Designing a minibinder for an Actinomycetota TraR/DksA family transcriptional regulator

Target, a TraR/DksA family transcriptional regulator: MDQATLDELRSQLEGERAQHIELLDEYGADPYSDEVKNLDIGNDGFADSAQATEERSELLGQIDAARHRVQQIDTALAQMDEGSYGICEDCGDQIQAARLEVRPLSVKCVDCAAKAG

Starting binder: GEEEEEEEEDDKNLVKLIQIVKAFPGELSEAELDALVREYPLEPGNRELLIAFLLRWRRRMRRRRRRRSSSQ

The predicted pose of the binder on its target:
């Protein structure tokens, strides 16, 4: 993969990371721990506790997804710094640049992903 | 398993389309893009990824053309 393409992907991932960090900060959630400061929304003890429980569960899911994405991006950025970004975890070949253009967090080349089922 | 196999074939189509776009010597017309997607069909999720890539690719190519024009 040429350096210009790698630089574009790095910039793209850094922007996505910032968006997820902003989301986590909005809810007082730490990107690297399970601590959440202001997650009492909808847990007021009213008779409609089933709806409040569902809303809380959806928010926790969004927070967990954002944390996972930040961790994946951090791993990819570190690999870019080390020169190991885009190496298939199954066969050790380079992942196709075109695949990384649309799935920059891919850890398997398209062929190994197909074999995994 | 059959759903997973179709999804993985769809990823191969997406990769092929990206390779063709990056190799194309100019801007693809809407008709050219429609013909390519007809030859390499995509599920809606991967179609969204192609569209997002095309927007980023156009901006990347426009930046490169502007740099050449102003780097006298």
């Amino acid at each position: 993969m040429d350096q210009a393409t790698l630089d574009e992907l790095r910039s793209q991932l850094e922007g996505e990371r910032a968006q997820h960090i902003e989301l986590l900060d909005e809810y007082g959630a730490d990107p690297y721990s399970d601590e959440v400061k202001n997650l009492d929304i909808g847990n007021d003890g009213f008779a409609d506790s089933a709806q409040a429980t569902e809303e809380r569960s959806e928010l926790l899911g969004q927070i967990d997804a954002a944390r996972h994405r930040v961790q994946q991006i951090d791993t990819a950025l570190a690999q870019m710094d080390e020169g190991s970004y885009g190496i298939c975890e199954d066969c050790g070949d380079q992942i196709q640049a075109a695949r990384l253009e649309v799935r920059p967090l891919s850890v398997k080349c398209v062929d190994c992903a197909a074999k995994a089922g | 398993g059959e759903e997973e196999e179709e999804e993985e074939e769809d990823d191969k189509n997406l990769v092929k389309l990206i390779q063709i776009v990056k190799a194309f010597p100019g801007e693809l017309s809407e008709a050219e893009l429609d013909a390519l997607v007809r030859e390499y069909p995509l599920e809606p999720g991967n179609r969204e990824l192609l569209i997002a890539f095309l927007l980023r690719w156009r901006r990347r190519m426009r930046r490169r053309r502007r740099r050449r024009s102003s780097s006298q």

All structures and outcomes here are computed predictions, not measurements.

1. Should E8I, I18V and K22R be made, predicted recognition of the target improves greatly. On binder helix 1, E8 rests against target A114, while I8 just grazes target G117. The smaller V18 keeps target A98 and E101 but loses V102. R22 retains the salt bridge to target E101, lies against it and adds a hydrogen bond to target T5. Binder R60 also gains a salt bridge to target E8. The credit can't be divided, and all three changes enter the baseline.

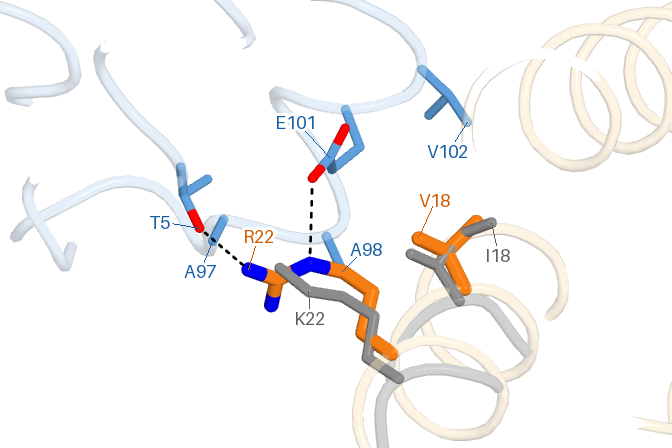
I18V and K22R by target T5, A98, E101 and V102, with old side chains gray, new ones orange and target residues blue. In every panel, a dashed line is a polar contact in that particular model; the discussion ignores those that don't recur across predictions.

2. What L49Y, R56M and R64E do, basically, is sharply reduce predicted binding. No reliable complex emerges. On helix 3, L49 and R64 only brush the target, but R56 hydrogen-bonds to target Q12 and the backbone of target E101. Methionine can't replace those bonds, a plausible cause.

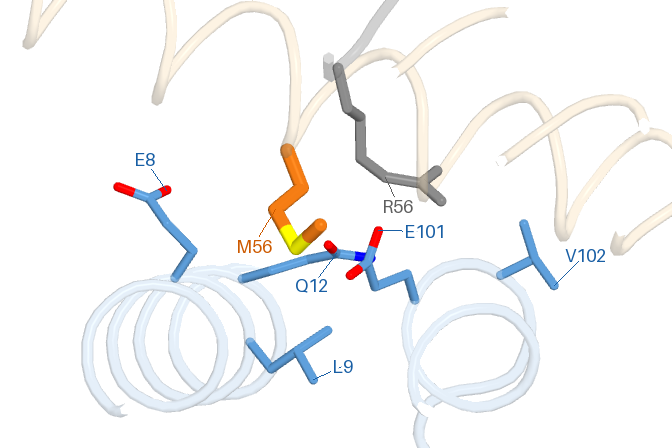
R56M near target E8, Q12 and E101.

3. For E6L, F53Y and R56Y, the predicted consequence for complex formation is a large loss. The binder's placement becomes uncertain. E6 has no stable contact to lose, but F53 sits against target E101 and V102, where an added hydroxyl may fit poorly. Tyrosine at 56 also lacks arginine's flexible reach and multiple donors.

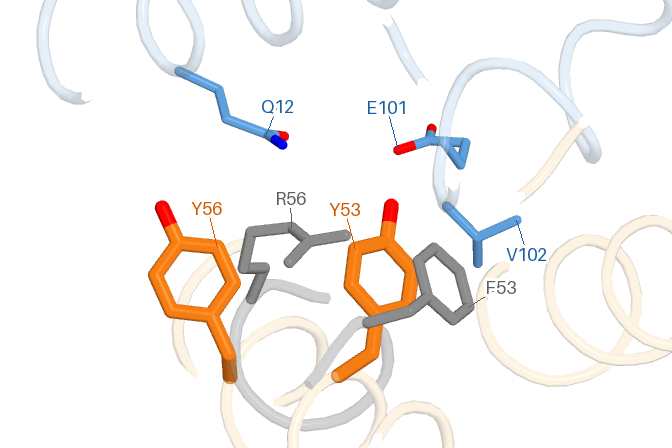
R56Y and F53Y overlaid on the earlier pose, by target Q12, E101 and V102.

4. Versus the baseline, the D10E, N46K, F53M variant is predicted to be a much weaker binder. It finds no convincing position. D10 makes no lasting contact, but N46 on helix 3 hydrogen-bonds to target R103, which could repel a lysine. Methionine also gives up the flat ring of F53.

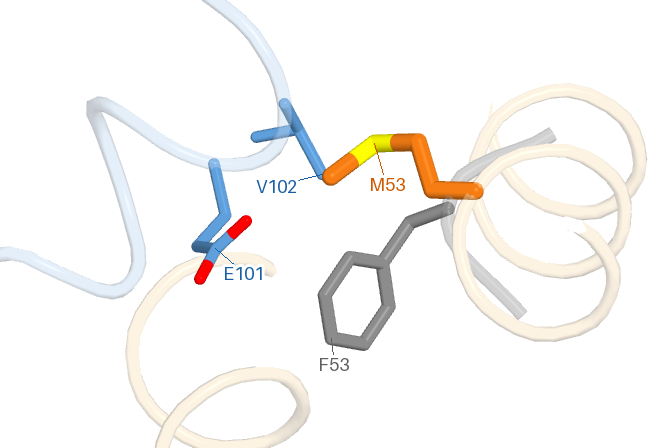
F53M overlaid on the earlier pose, by target E101 and V102.

5. E6Q and I8V leave the binder about equally good in the prediction. Position 6 stays off the target, and V8 loses only a glancing touch with target G117. This stretch of helix 1 looks tolerant, and the baseline stands.

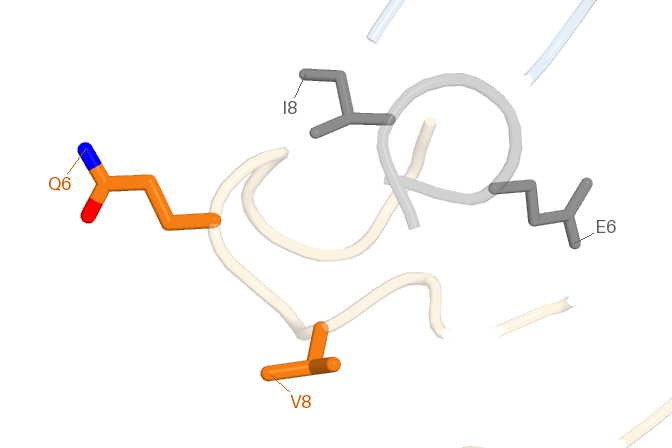
I8V and E6Q, with the old binder overlaid on the new pose and no target residue near enough to draw.

6. If D10E and R63N are tested, the variant is expected to come out behind the baseline. Position 10 has no stable contact either way. On helix 3, the short, neutral N63 loses the salt bridge from R63 to target E8. That may contribute, though D10E can't be excluded.

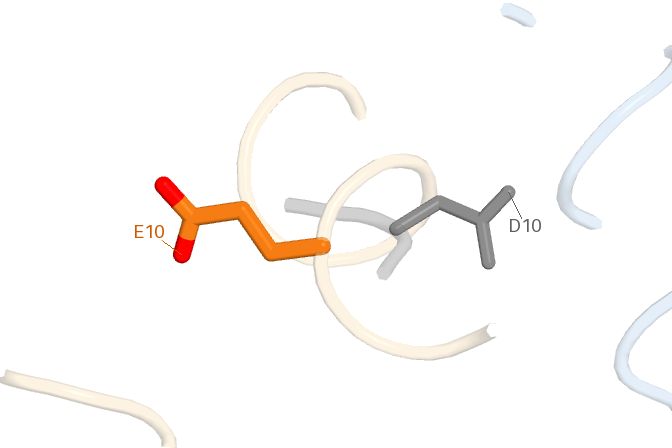
D10E, with the old binder overlaid on the new pose and no target residue near enough to draw.

7. Should E9T, K12R and R63H be made, predicted recognition continues essentially unaltered. Position 9 stays clear of the target. R12 keeps the salt bridge to target D111 but drops lysine's contact with target V110. H63 also loses the bridge to target E8, so that loss alone probably doesn't explain variant 6, unless something compensates here. The baseline is kept.

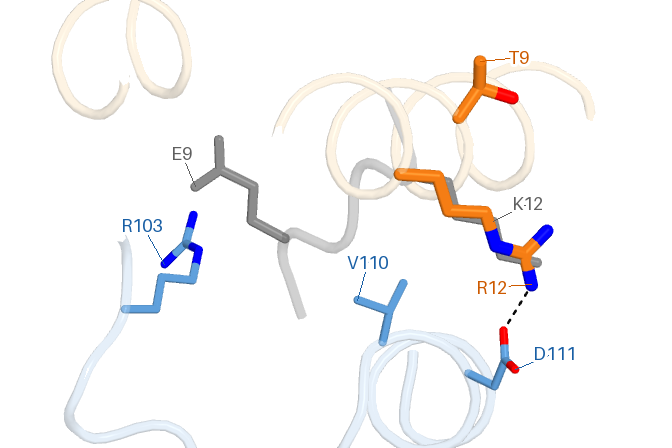
K12R and E9T near target R103, V110 and D111.

8. What E6D and R22K do, basically, is leave predicted binding as it was. Position 6 remains out of contact. K22 loses the hydrogen bond to target T5 but still rests on target E101 and pairs with its charge. Either basic residue seems to serve, so K22R probably doesn't account for the gain in variant 1. R22 stays.

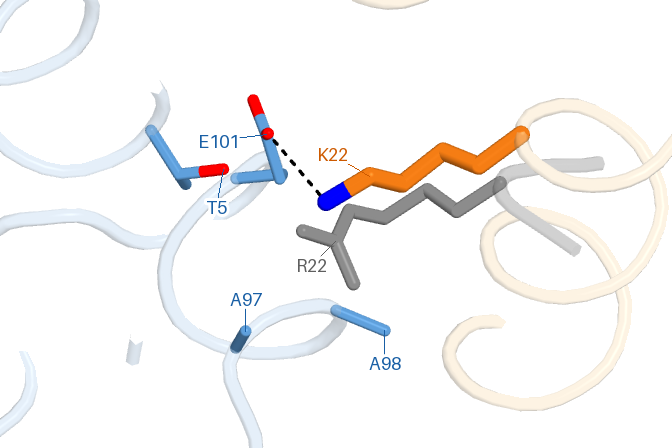
R22K near target T5, A98 and E101.

9. With V18W and F53H, the computed effect on complex formation is a heavy loss. No dependable arrangement appears. V18 fits against target A98 and E101, where tryptophan may be too bulky. Histidine puts a smaller, more polar ring where F53 covers target V102.

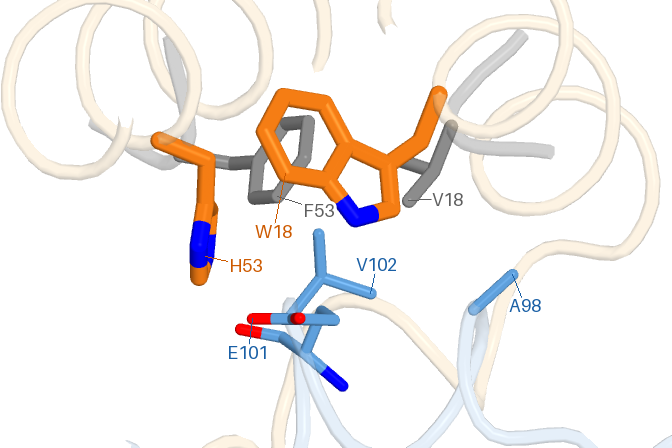
V18W and F53H overlaid on the earlier pose, by target A98, E101 and V102.

10. Versus the baseline, the L14V, F53L, R56L variant is probably far weaker, by prediction. Its docking is unresolved. L14 on helix 1 and F53 both touch target V102, and shrinking them could leave a gap. Leucine at 56 also can't hydrogen-bond through its side chain.

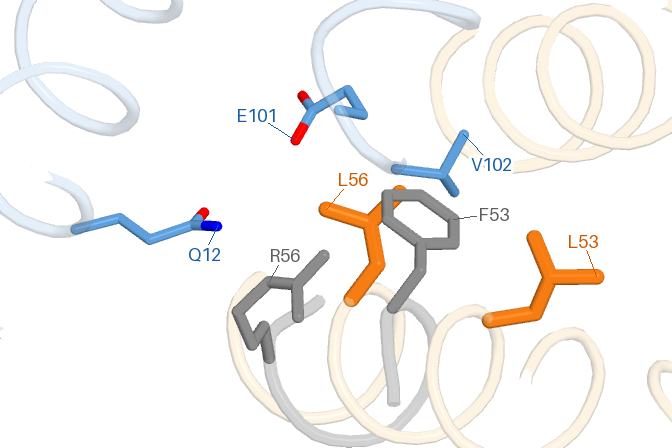
R56L and F53L overlaid on the earlier pose, by target Q12, E101 and V102.

11. R22M and L49Q leave the binder much weaker in the model. There is no trustworthy complex to inspect. Methionine removes the charge that both lysine and arginine offer target E101. Glutamine makes position 49 polar where leucine skims target V102 and R103. Either could be responsible.

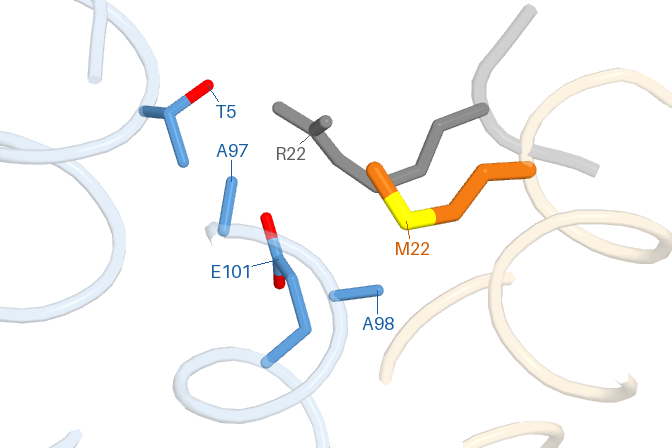
R22M near target T5, A98 and E101.

12. If D10Y, K12M and L14I are tested, the variant is predicted to finish far behind the baseline. The binder has no clear placement. M12 can't form the salt bridge to target D111 that lysine and arginine share, and isoleucine's branching may fit target V102 less well than leucine. Y10 adds bulk at a position without regular contacts.

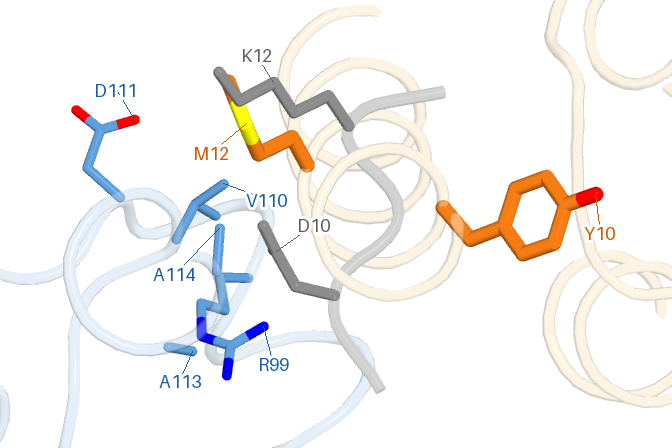
K12M and D10Y overlaid on the earlier pose, by target R99, V110, D111 and A114.

13. Should W57K and R60M be made, predicted recognition deteriorates badly. The model settles on no firm binding mode. R60 on helix 3 bridges target E8 and E101, which neutral methionine can't do. W57 hardly reaches target E101, though it might support the binder's own fold.

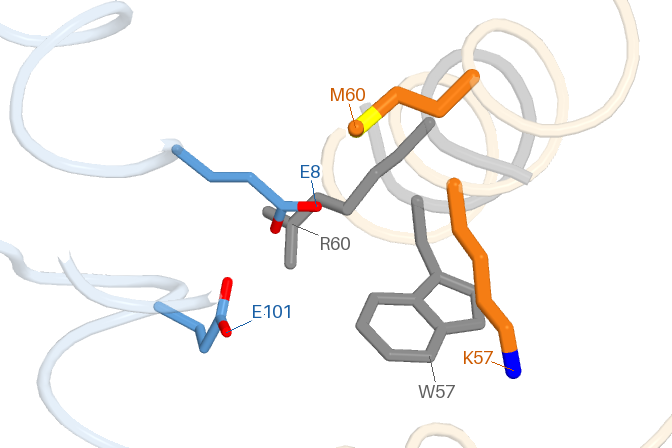
R60M and W57K near target E8 and E101.

14. What E2G and V15T do, basically, is leave expected binding unchanged. Position 2 stays away from the interface. On helix 1, threonine resembles valine in shape, keeps its contact with target R99 and adds target A98. A hydroxyl seems tolerated here, but neither change is carried forward.

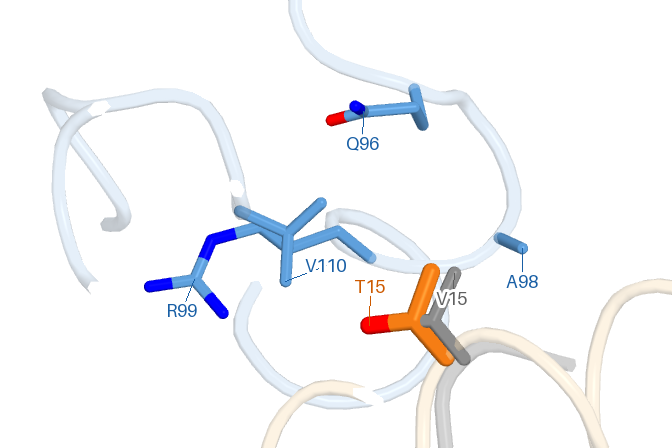
V15T near target A98, R99 and V110.

15. For D10S and E27V, the predicted consequence for complex formation is a gain. Neither position 10 on helix 1 nor position 27 in a loop holds a stable contact before or after, so contacts don't explain it. Shedding negative charge might suit this acidic target, although variants 5, 7 and 14 do that without benefit. Both changes join the baseline.

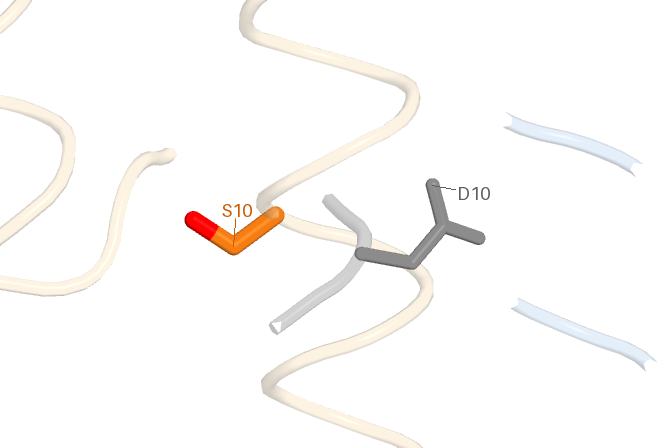
D10S, with the old binder overlaid on the new pose and no target residue near enough to draw.

16. Versus the new baseline, the Q19K, R60Q variant is expected to bind far more weakly. No credible complex forms in the model. Q19 on helix 1 lies against target A98, and lysine would bring positive charge near target R99. Q60 can't keep the salt bridge to target E101, echoing variant 13, though neither variant isolates position 60.

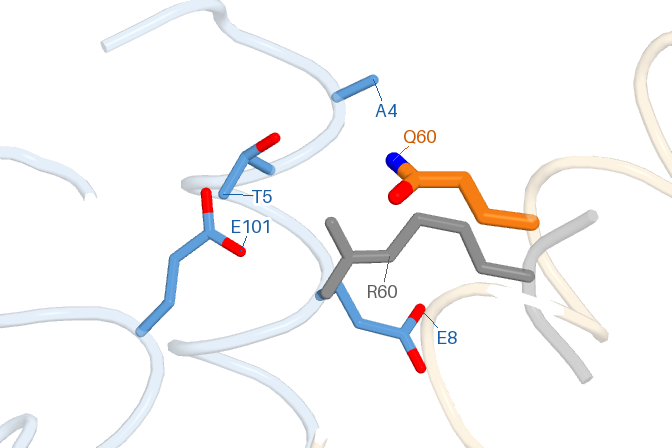
R60Q near target T5, E8 and E101.

The best design overall is variant 15, which carries E8I, D10S, I18V, K22R and E27V and is predicted to bind far better than the start: GEEEEEEIESDKNLVKLVQIVRAFPGVLSEAELDALVREYPLEPGNRELLIAFLLRWRRRMRRRRRRRSSSQ

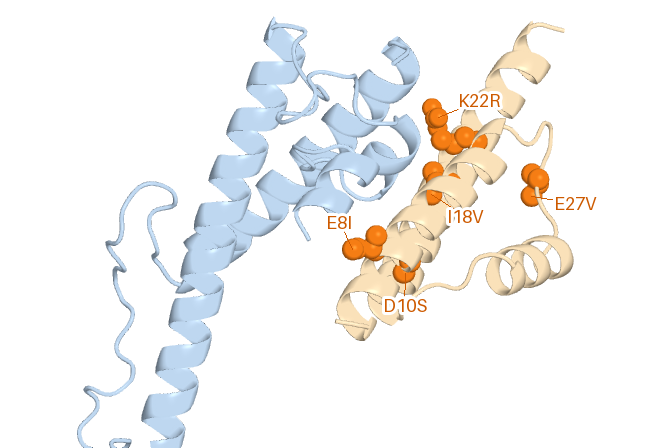
The whole final complex, with the target pale blue, the binder pale orange and side chains that differ from the start as orange spheres.

So what does this target want? The predictions favor a compact nonpolar patch from helices 1 and 3. Binder L14 and F53 cover target V102, V18 meets target A98 and E101, and V15 meets target R99 and V110, with threonine tolerated at 15. At the margins, binder Q19 touches target A98, L49 touches target R103, and I8 rests on target A114 in the final model.

Around that patch, they favor matched polar partners. Target E101 takes positive charge from binder position 22 (arginine or lysine) and R60, while R56 hydrogen-bonds to its backbone and to target Q12. Target R103 pairs with binder D11 and N46. A basic residue at binder position 12, near target D111, also looks worth keeping, whereas the bridge from binder R63 to target E8 seems more negotiable.

The predictions argue against neutralizing binder positions 12, 22, 56 or 60, replacing L14 or F53, or putting a large ring at 18. Every variant combines changes, so these warnings are inferences about individual positions.